Mutating a nanobody against cyanophage Pam3 gp18

The starting design is a 117-residue nanobody that sits with its CDR2 and CDR3 loops and part of its framework against the target, the cyanophage baseplate Pam3 plug gp18 domain-containing protein.

Target sequence: MIMQQIPVTQSPHQEQTFEFNGTKIRLTLRFNSVGRFWAMDVFELVNQKQICTGQALACGVPLLVRSTQPYFFFLEDESGAELDPMEISDLGTRCFLYIGEKSS

Starting nanobody: QWQLVESGGGLVQAGGSLRLSCTASGFTVSRIDMGWYRQTAGNEREWVAFIRSSGSISYADSVKGRFTISRDNAKNTVYLQMNSLKPEDTAVYYCAAFDRKQKVLSWGQGTPVTVSS

A model of the two together, with the target as the first chain:
């Protein structure tokens, strides 16, 4: 069982649709220039259900988004310093986003 | 195989303190990213504090300055010292182990904490 990397860019507003383990997900990423953080919204297309809104991305901690969902997100800081992405340019260069399946 | 056992939860008045413990078996806490999550009634489980195998530590903004995570490698145990407790800290607290290499997240049973006003 392998985590799937979600390809992301440095665009301050980006949205993509992908499938993970049979679930169709719309992921929206936005950079908040005032607060200097990246945030994500997660929406399940088949269920028409908003899973989270404005979830701030932190590096090096599993982000559960919702406790009942069978997946989680993880933002890895490739430098090893575990610095949250505070600049637009941090996403997709230093910080890489993954989705993984929760263990039973 | 991997087991996590939380203890130290209970009832405490606002402004008080509690120390939670998480004793691990089946793996060495110094080699694994360890942390605490909490879940309030009707809400989602949220991360609170993490101590990584490297020693680096992260806290959620809502607990910074009030909570301290630490580990005792000799006892294979991770602690969460919770000070200046508020009623909004009322939750079931879960110890978690994250194997970063295998990308596997494991949980304990949870220990309930109630903070009365």
């Amino acid at each position: 069982m392998i985590m799937q990397q979600i390809p992301v860019t440095q665009s301050p507003h980006q949205e993509q649709t992908f499938e993970f383990n049979g679930t169709k997900i719309r992921l929206t990423l936005r950079f908040n220039s005032v607060g200097r953080f990246w945030a994500m919204d997660v929406f399940e297309l088949v269920n028409q259900k908003q899973i989270c809104t404005g979830q701030a991305l932190a590096c090096g901690v599993p982000l559960l988004v919702r406790s009942t969902q069978p997946y989680f997100f993880f933002l890895e800081d490739e430098s090893g310093a575990e610095l949250d992405p505070m600049e637009i340019s941090d996403l997709g260069t230093r910080c890489f986003l993954y989705i993984g399946e929760k263990s039973s | 195989q991997w087991q996590l056992v939380e203890s130290g939860g209970g009832l405490v008045q606002a402004g008080g303190s509690l120390r939670l413990s998480c004793t691990a078996s089946g793996f060495t806490v110094s080699r694994i990213d360890m942390g605490w999550y909490r879940q309030t009634a009707g809400n989602e489980r949220e991360w609170v504090a993490f101590i990584r195998s490297s020693g680096s530590i992260s806290y959620a903004d809502s607990v910074k300055g009030r909570f301290t995570i630490s580990r005792d490698n000799a006892k294979n145990t991770v602690y969460l010292q919770m000070n200046s407790l508020k009623p909004e800290d009322t939750a079931v607290y879960y110890c978690a182990a994250f194997d970063r290499k295998q990308k596997v997240l494991s949980w304990g049973q949870g220990t309930p904490v109630t903070v009365s006003s």

Numbering runs sequentially along each chain, with no antibody scheme, and residues belong to the nanobody unless marked as the target's. Y37, W47, F50 and W107 lie along the target loop V61 to L64, while F98 reaches target strand residues F72 and F74. E44, R100 and K103 form salt bridges with target R66, E82 and E76, respectively. All structures here are computed, and every binding outcome is a prediction drawn from them, not a measurement.

Each candidate is made from the reference, the best design so far, and compared with it.

1. Q: What do R52F and Q102L do to the starting design? A: Predicted binding is much weaker. R52 hydrogen-bonds to the backbone of target C59 and G60, which a phenylalanine side chain cannot do, while Q102 has no steady contact. The candidate has no reliable pose, and either mutation could be responsible.

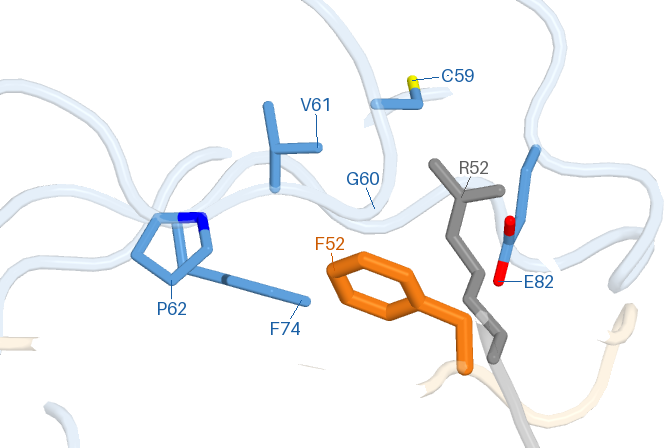
R52F near target C59, G60 and E82, with the old side chain gray, the new one orange and target residues blue. Here and below, any dashes link polar atoms that lie close in one sampled model; only those that persist from model to model count as bonds in the text.

2. Q: How do K103N and L105H fare in CDR3? A: The modelled interaction gets far weaker, with no dependable placement. K103 touches target M3 besides pairing with target E76, and L105 rests on target P62. The polar replacements probably sacrifice both charge pairing and nonpolar contact.

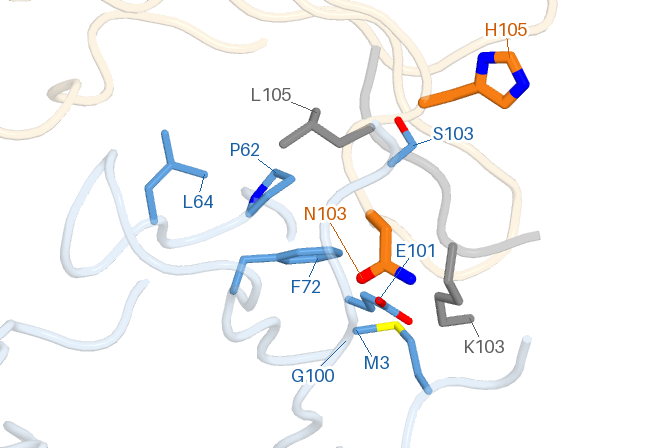
K103N and L105H overlaid on the reference pose, near target M3 and P62.

3. Q: What happens when R52F is paired with S58K in CDR2? A: Predicted binding is improved, and this becomes the reference. F52 lies against target G60, V61 and E82. Where S58 only grazes target V61, K58 hydrogen-bonds to the backbone of target C59 and E82 and forms a salt bridge with target D84. Lysine may take over the polar role of R52, and the gain comes despite K103 losing its salt bridge.

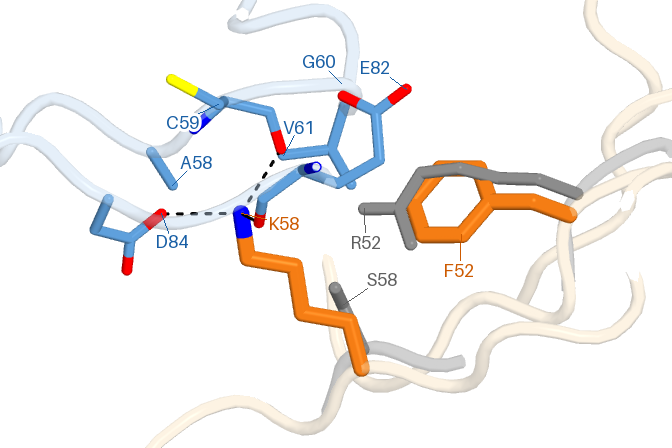
R52F and S58K beside target C59, V61, E82 and D84.

4. Q: What follows from F50L and R100Y? A: The candidate underperforms badly in silico and cannot be placed with confidence. F50 covers target V61 and P62, and R100 pairs with target E82. A smaller nonpolar surface and a missing positive charge could both contribute.

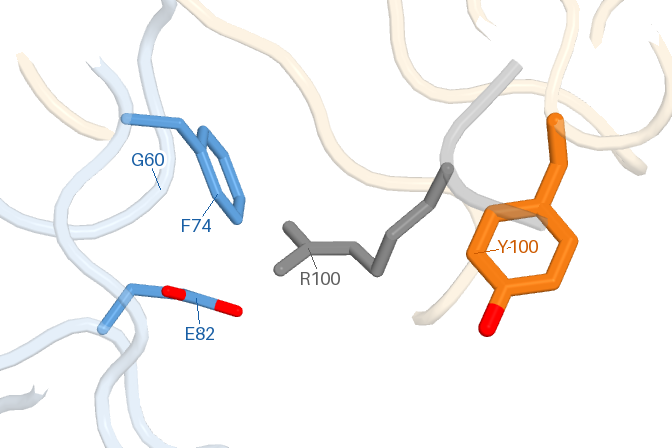
R100Y overlaid on the reference pose, near target F74 and E82.

5. Q: What is the effect of S54T and K103L? A: Predicted binding is stronger, and both mutations enter the reference. Position 54 makes no steady contact either way. L103 keeps target M3 and adds target F74 and Y98, suggesting that this patch prefers a hydrophobic partner. Elsewhere, R100 gains contact with target F74, while E44 loses its polar links to target R66 and S67.

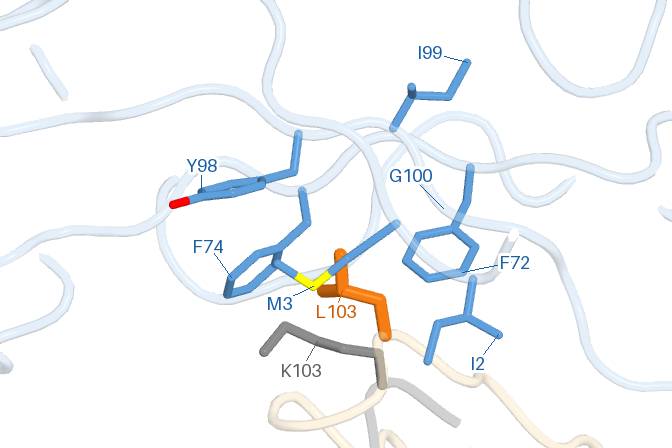
K103L among target M3, F74 and Y98.

6. Q: How does a candidate with K58S and Q102R compare? A: It is predicted to bind much more weakly, and its pose is uncertain. Q102 has no steady contact, so the likelier cause is that short, neutral serine cannot replace the bonds from K58 to target C59, E82 and D84.

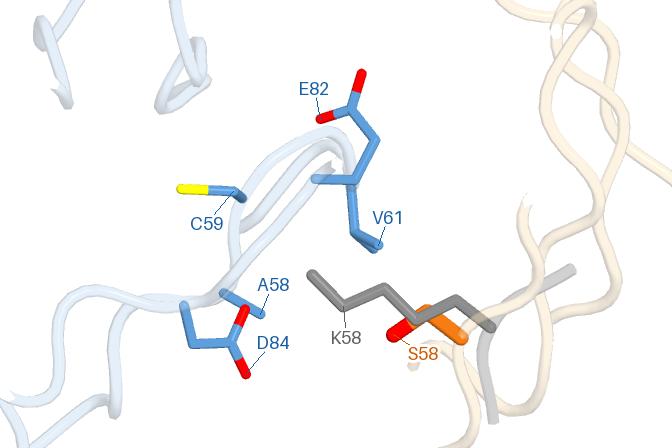
K58S beside target C59, E82 and D84.

7. Q: What comes of F98V with L103R? A: Predicted binding is sharply reduced, leaving no trustworthy pose. F98 meets target P62, F72 and F74, and L103 shares the same aromatic patch. Shrinking one side chain and charging the other plausibly disrupts this hydrophobic cluster.

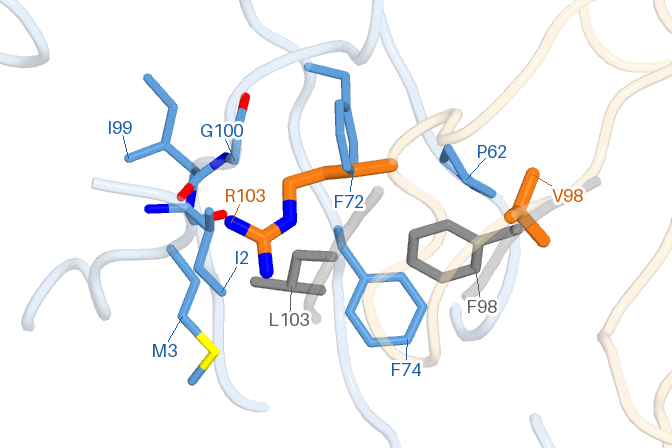
F98V and L103R overlaid on the reference pose, near target M3, F72 and F74.

8. Q: What if L103R comes with V104T instead? A: The modelled interaction gets weaker. R103 retains target M3 but loses target F74 and Y98, consistent with a charge suiting this patch poorly. V104T may also matter, as it trades glancing contacts with target F72 and S103 for packing against target M1.

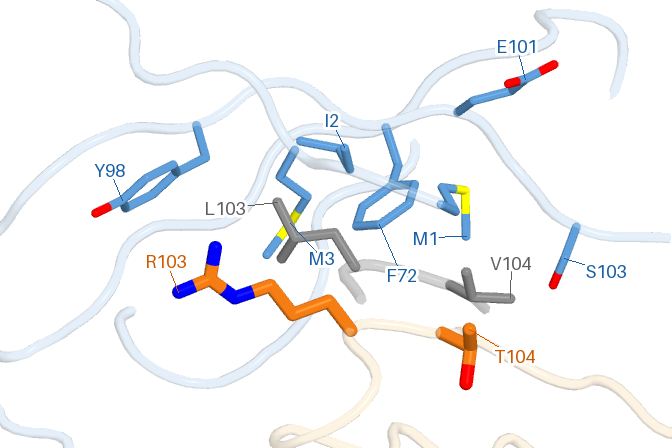
L103R and V104T near target M1, M3 and Y98.

9. Q: How do K58R and S106Y fare? A: Predicted binding is weaker. R58 keeps the links to target C59 and D84 but loses the hydrogen bond to the target E82 backbone, so geometry may matter as well as charge. Y106 replaces a hydrogen bond to target S103 with packing, and W47 loses contact with target A58.

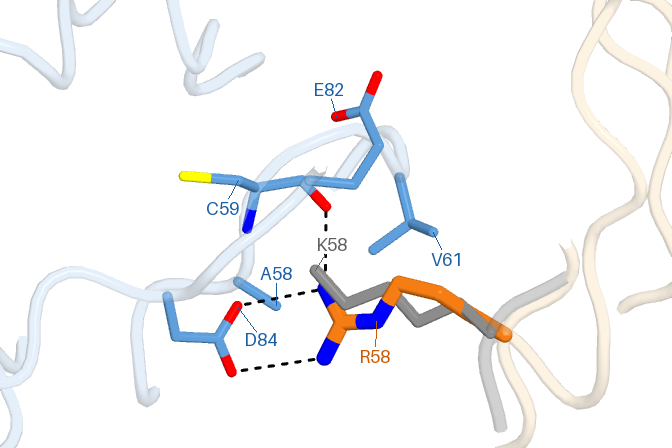
K58R beside target C59, E82 and D84.

10. Q: What do F52R and Q102L do? A: The modelled interaction gets much weaker. R52 bonds to target C59 and E82 but gives up packing against target G60 and V61. K58 loses its bond to target E82, and W47 loses target A58. R52 and K58 may compete for the same site. L102 gains target M1 and E44 regains its polar links, yet harm from Q102L, also present in candidate 1, cannot be excluded.

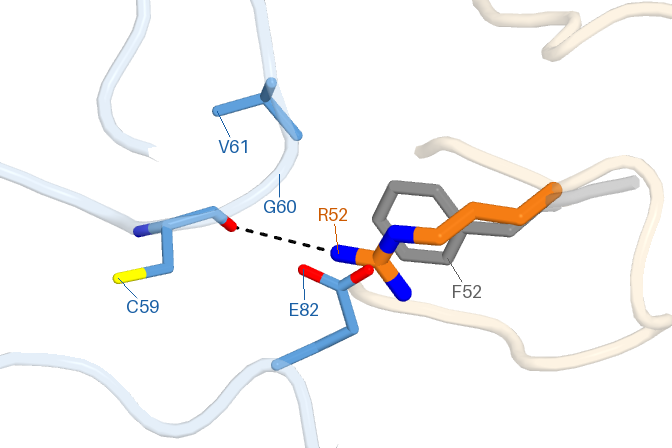
F52R beside target C59, G60, V61 and E82.

11. Q: What happens with F50Y and R100W? A: Predicted binding is greatly reduced. Y50 keeps the contacts of F50. W100 loses the salt bridge to target E82 and lies on target M3, F74 and Y98, while L103 leaves the latter two for target M1 and L105 loses target P62. The bulky ring seems to displace its neighbors.

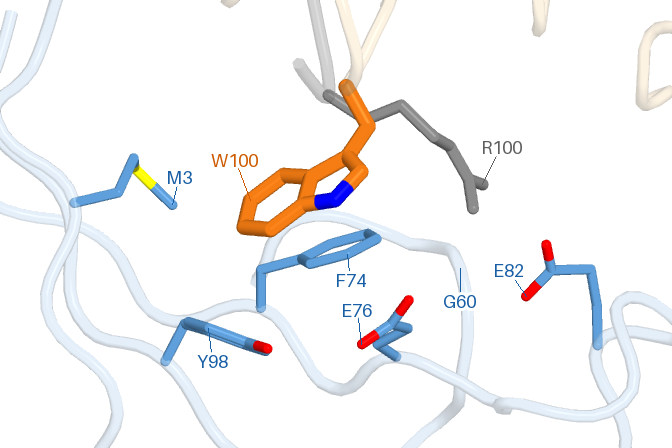
R100W near target M3, F74, E82 and Y98.

12. Q: What is the effect of F50L and L105G? A: The candidate is predicted to bind far more weakly, with no reliable pose. Both original side chains touch target P62, and L105 also reaches target F72. Trimming both probably leaves this nonpolar surface poorly covered, and glycine may loosen CDR3.

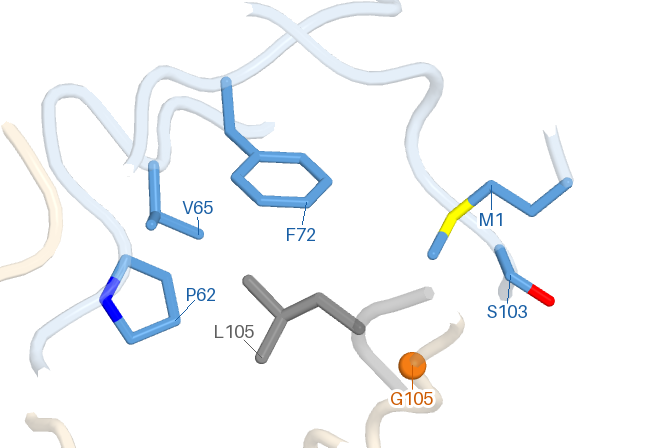
L105G near target P62, V65 and F72.

13. Q: How do F98I and K101M compare with the reference? A: They underperform by a wide margin in silico, and the placement is uncertain. K101 only brushes target M3, so suspicion falls on F98I. Isoleucine is hydrophobic, but may not match the fit of a flat ring against target F72 and F74.

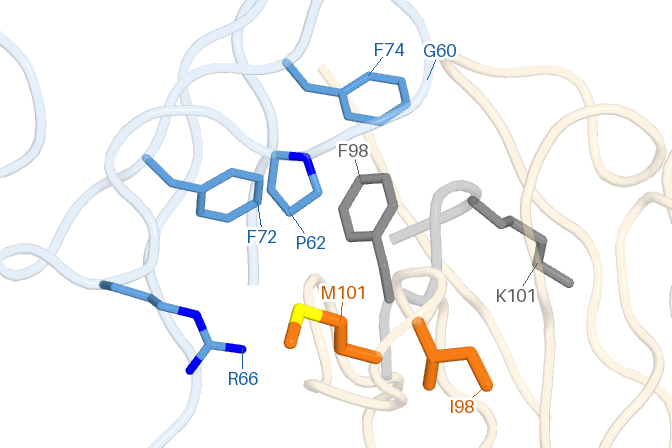
F98I and K101M with target P62, F72 and F74.

14. Q: What follows from V104I and S106R? A: Predicted binding is essentially unchanged, so the reference stays. Both new side chains merely skim target S103. The hydrogen bond from S106 to that residue and the L103 contact with target Y98 disappear at little apparent cost.

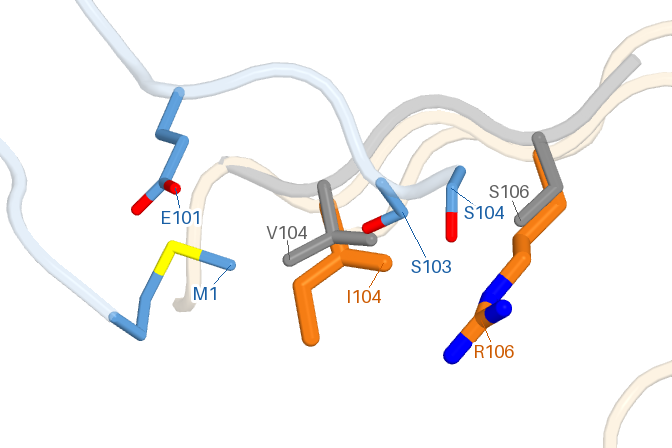
V104I and S106R near target M1 and S103.

15. Q: What comes of F52H with R100G? A: Predicted binding is much weaker, and no convincing pose emerges. Histidine offers target G60 and V61 a more polar ring, while glycine removes the side chain that spans target F74 and E82. Either could explain the drop.

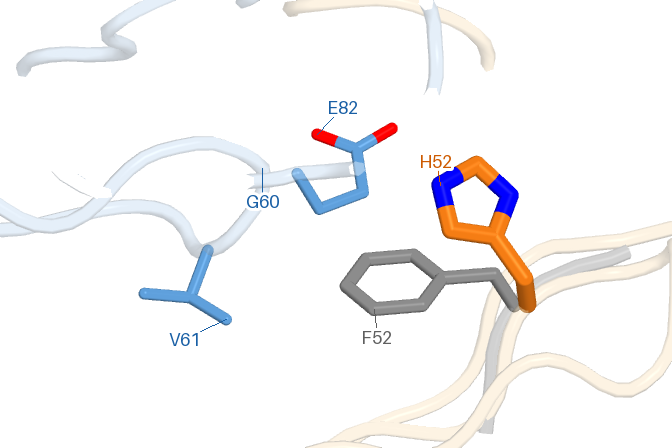
F52H overlaid on the reference pose, near target G60, V61 and E82.

16. Q: What do K58T and F98P do? A: The modelled interaction gets far weaker, without a dependable pose. Threonine lacks the reach and charge that K58 brings to target D84. Proline removes the ring facing target F72 and F74 and may distort the base of CDR3.

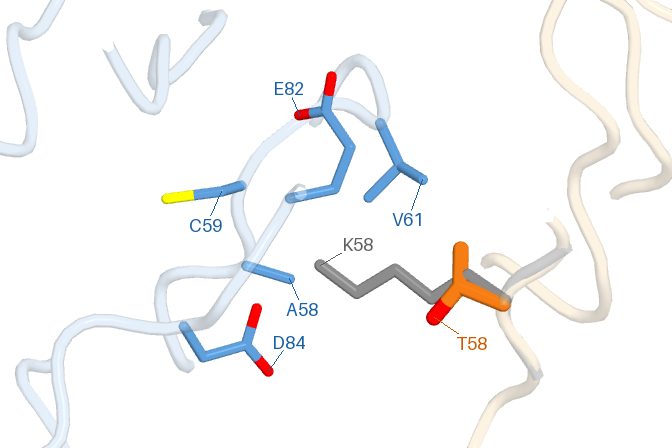
K58T overlaid on the reference pose, near target C59, E82 and D84.

17. Q: How do S56I and L103F fare? A: The candidate is predicted to bind much more tightly and becomes the reference. Unlike S56, which has no steady contact, I56 rests against target A81 and E82, and K58 now packs against the latter too. F103 keeps target M3, F74 and Y98 and adds target F72 and G100. Broader packing in both loops probably helps, though their shares cannot be separated.

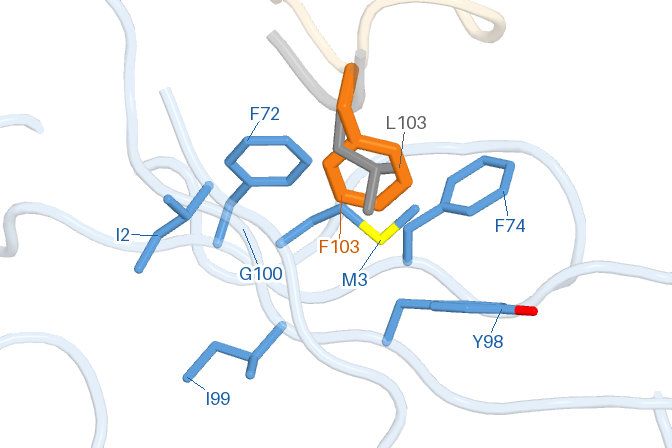
L103F among target M3, F72, F74, Y98 and G100.

Candidate 17 is the best design overall. It carries R52F, S54T, S56I, S58K and K103F, has a confidently modelled interface, and far outperforms the starting design in silico.

Final nanobody: QWQLVESGGGLVQAGGSLRLSCTASGFTVSRIDMGWYRQTAGNEREWVAFIFSTGIIKYADSVKGRFTISRDNAKNTVYLQMNSLKPEDTAVYYCAAFDRKQFVLSWGQGTPVTVSS

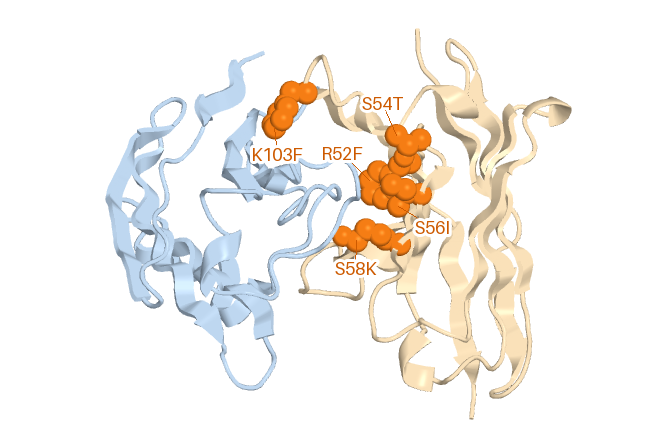
The final complex, with the target pale blue, the nanobody pale orange and side chains that differ from the start as orange spheres.

What does this target want from a binder? Because the mutations come in pairs, preferences at single positions are inferences. The predictions favor phenylalanines at 98 and 103 against the hydrophobic strand surface around target F72 and F74, with F50 and L105 covering target P62. Framework residues Y37, W47 and W107 line the same target loop but are untested.

Around target E82 and D84, the predictions favor nonpolar packing from F52 and I56 alongside two positive charges: K58, which also bonds to the target backbone, and R100. They argue against shrinking 50, 98 or 105, putting a polar or charged residue at 103, or replacing K58 or R100, even when the new side chain keeps the charge or makes contacts of its own.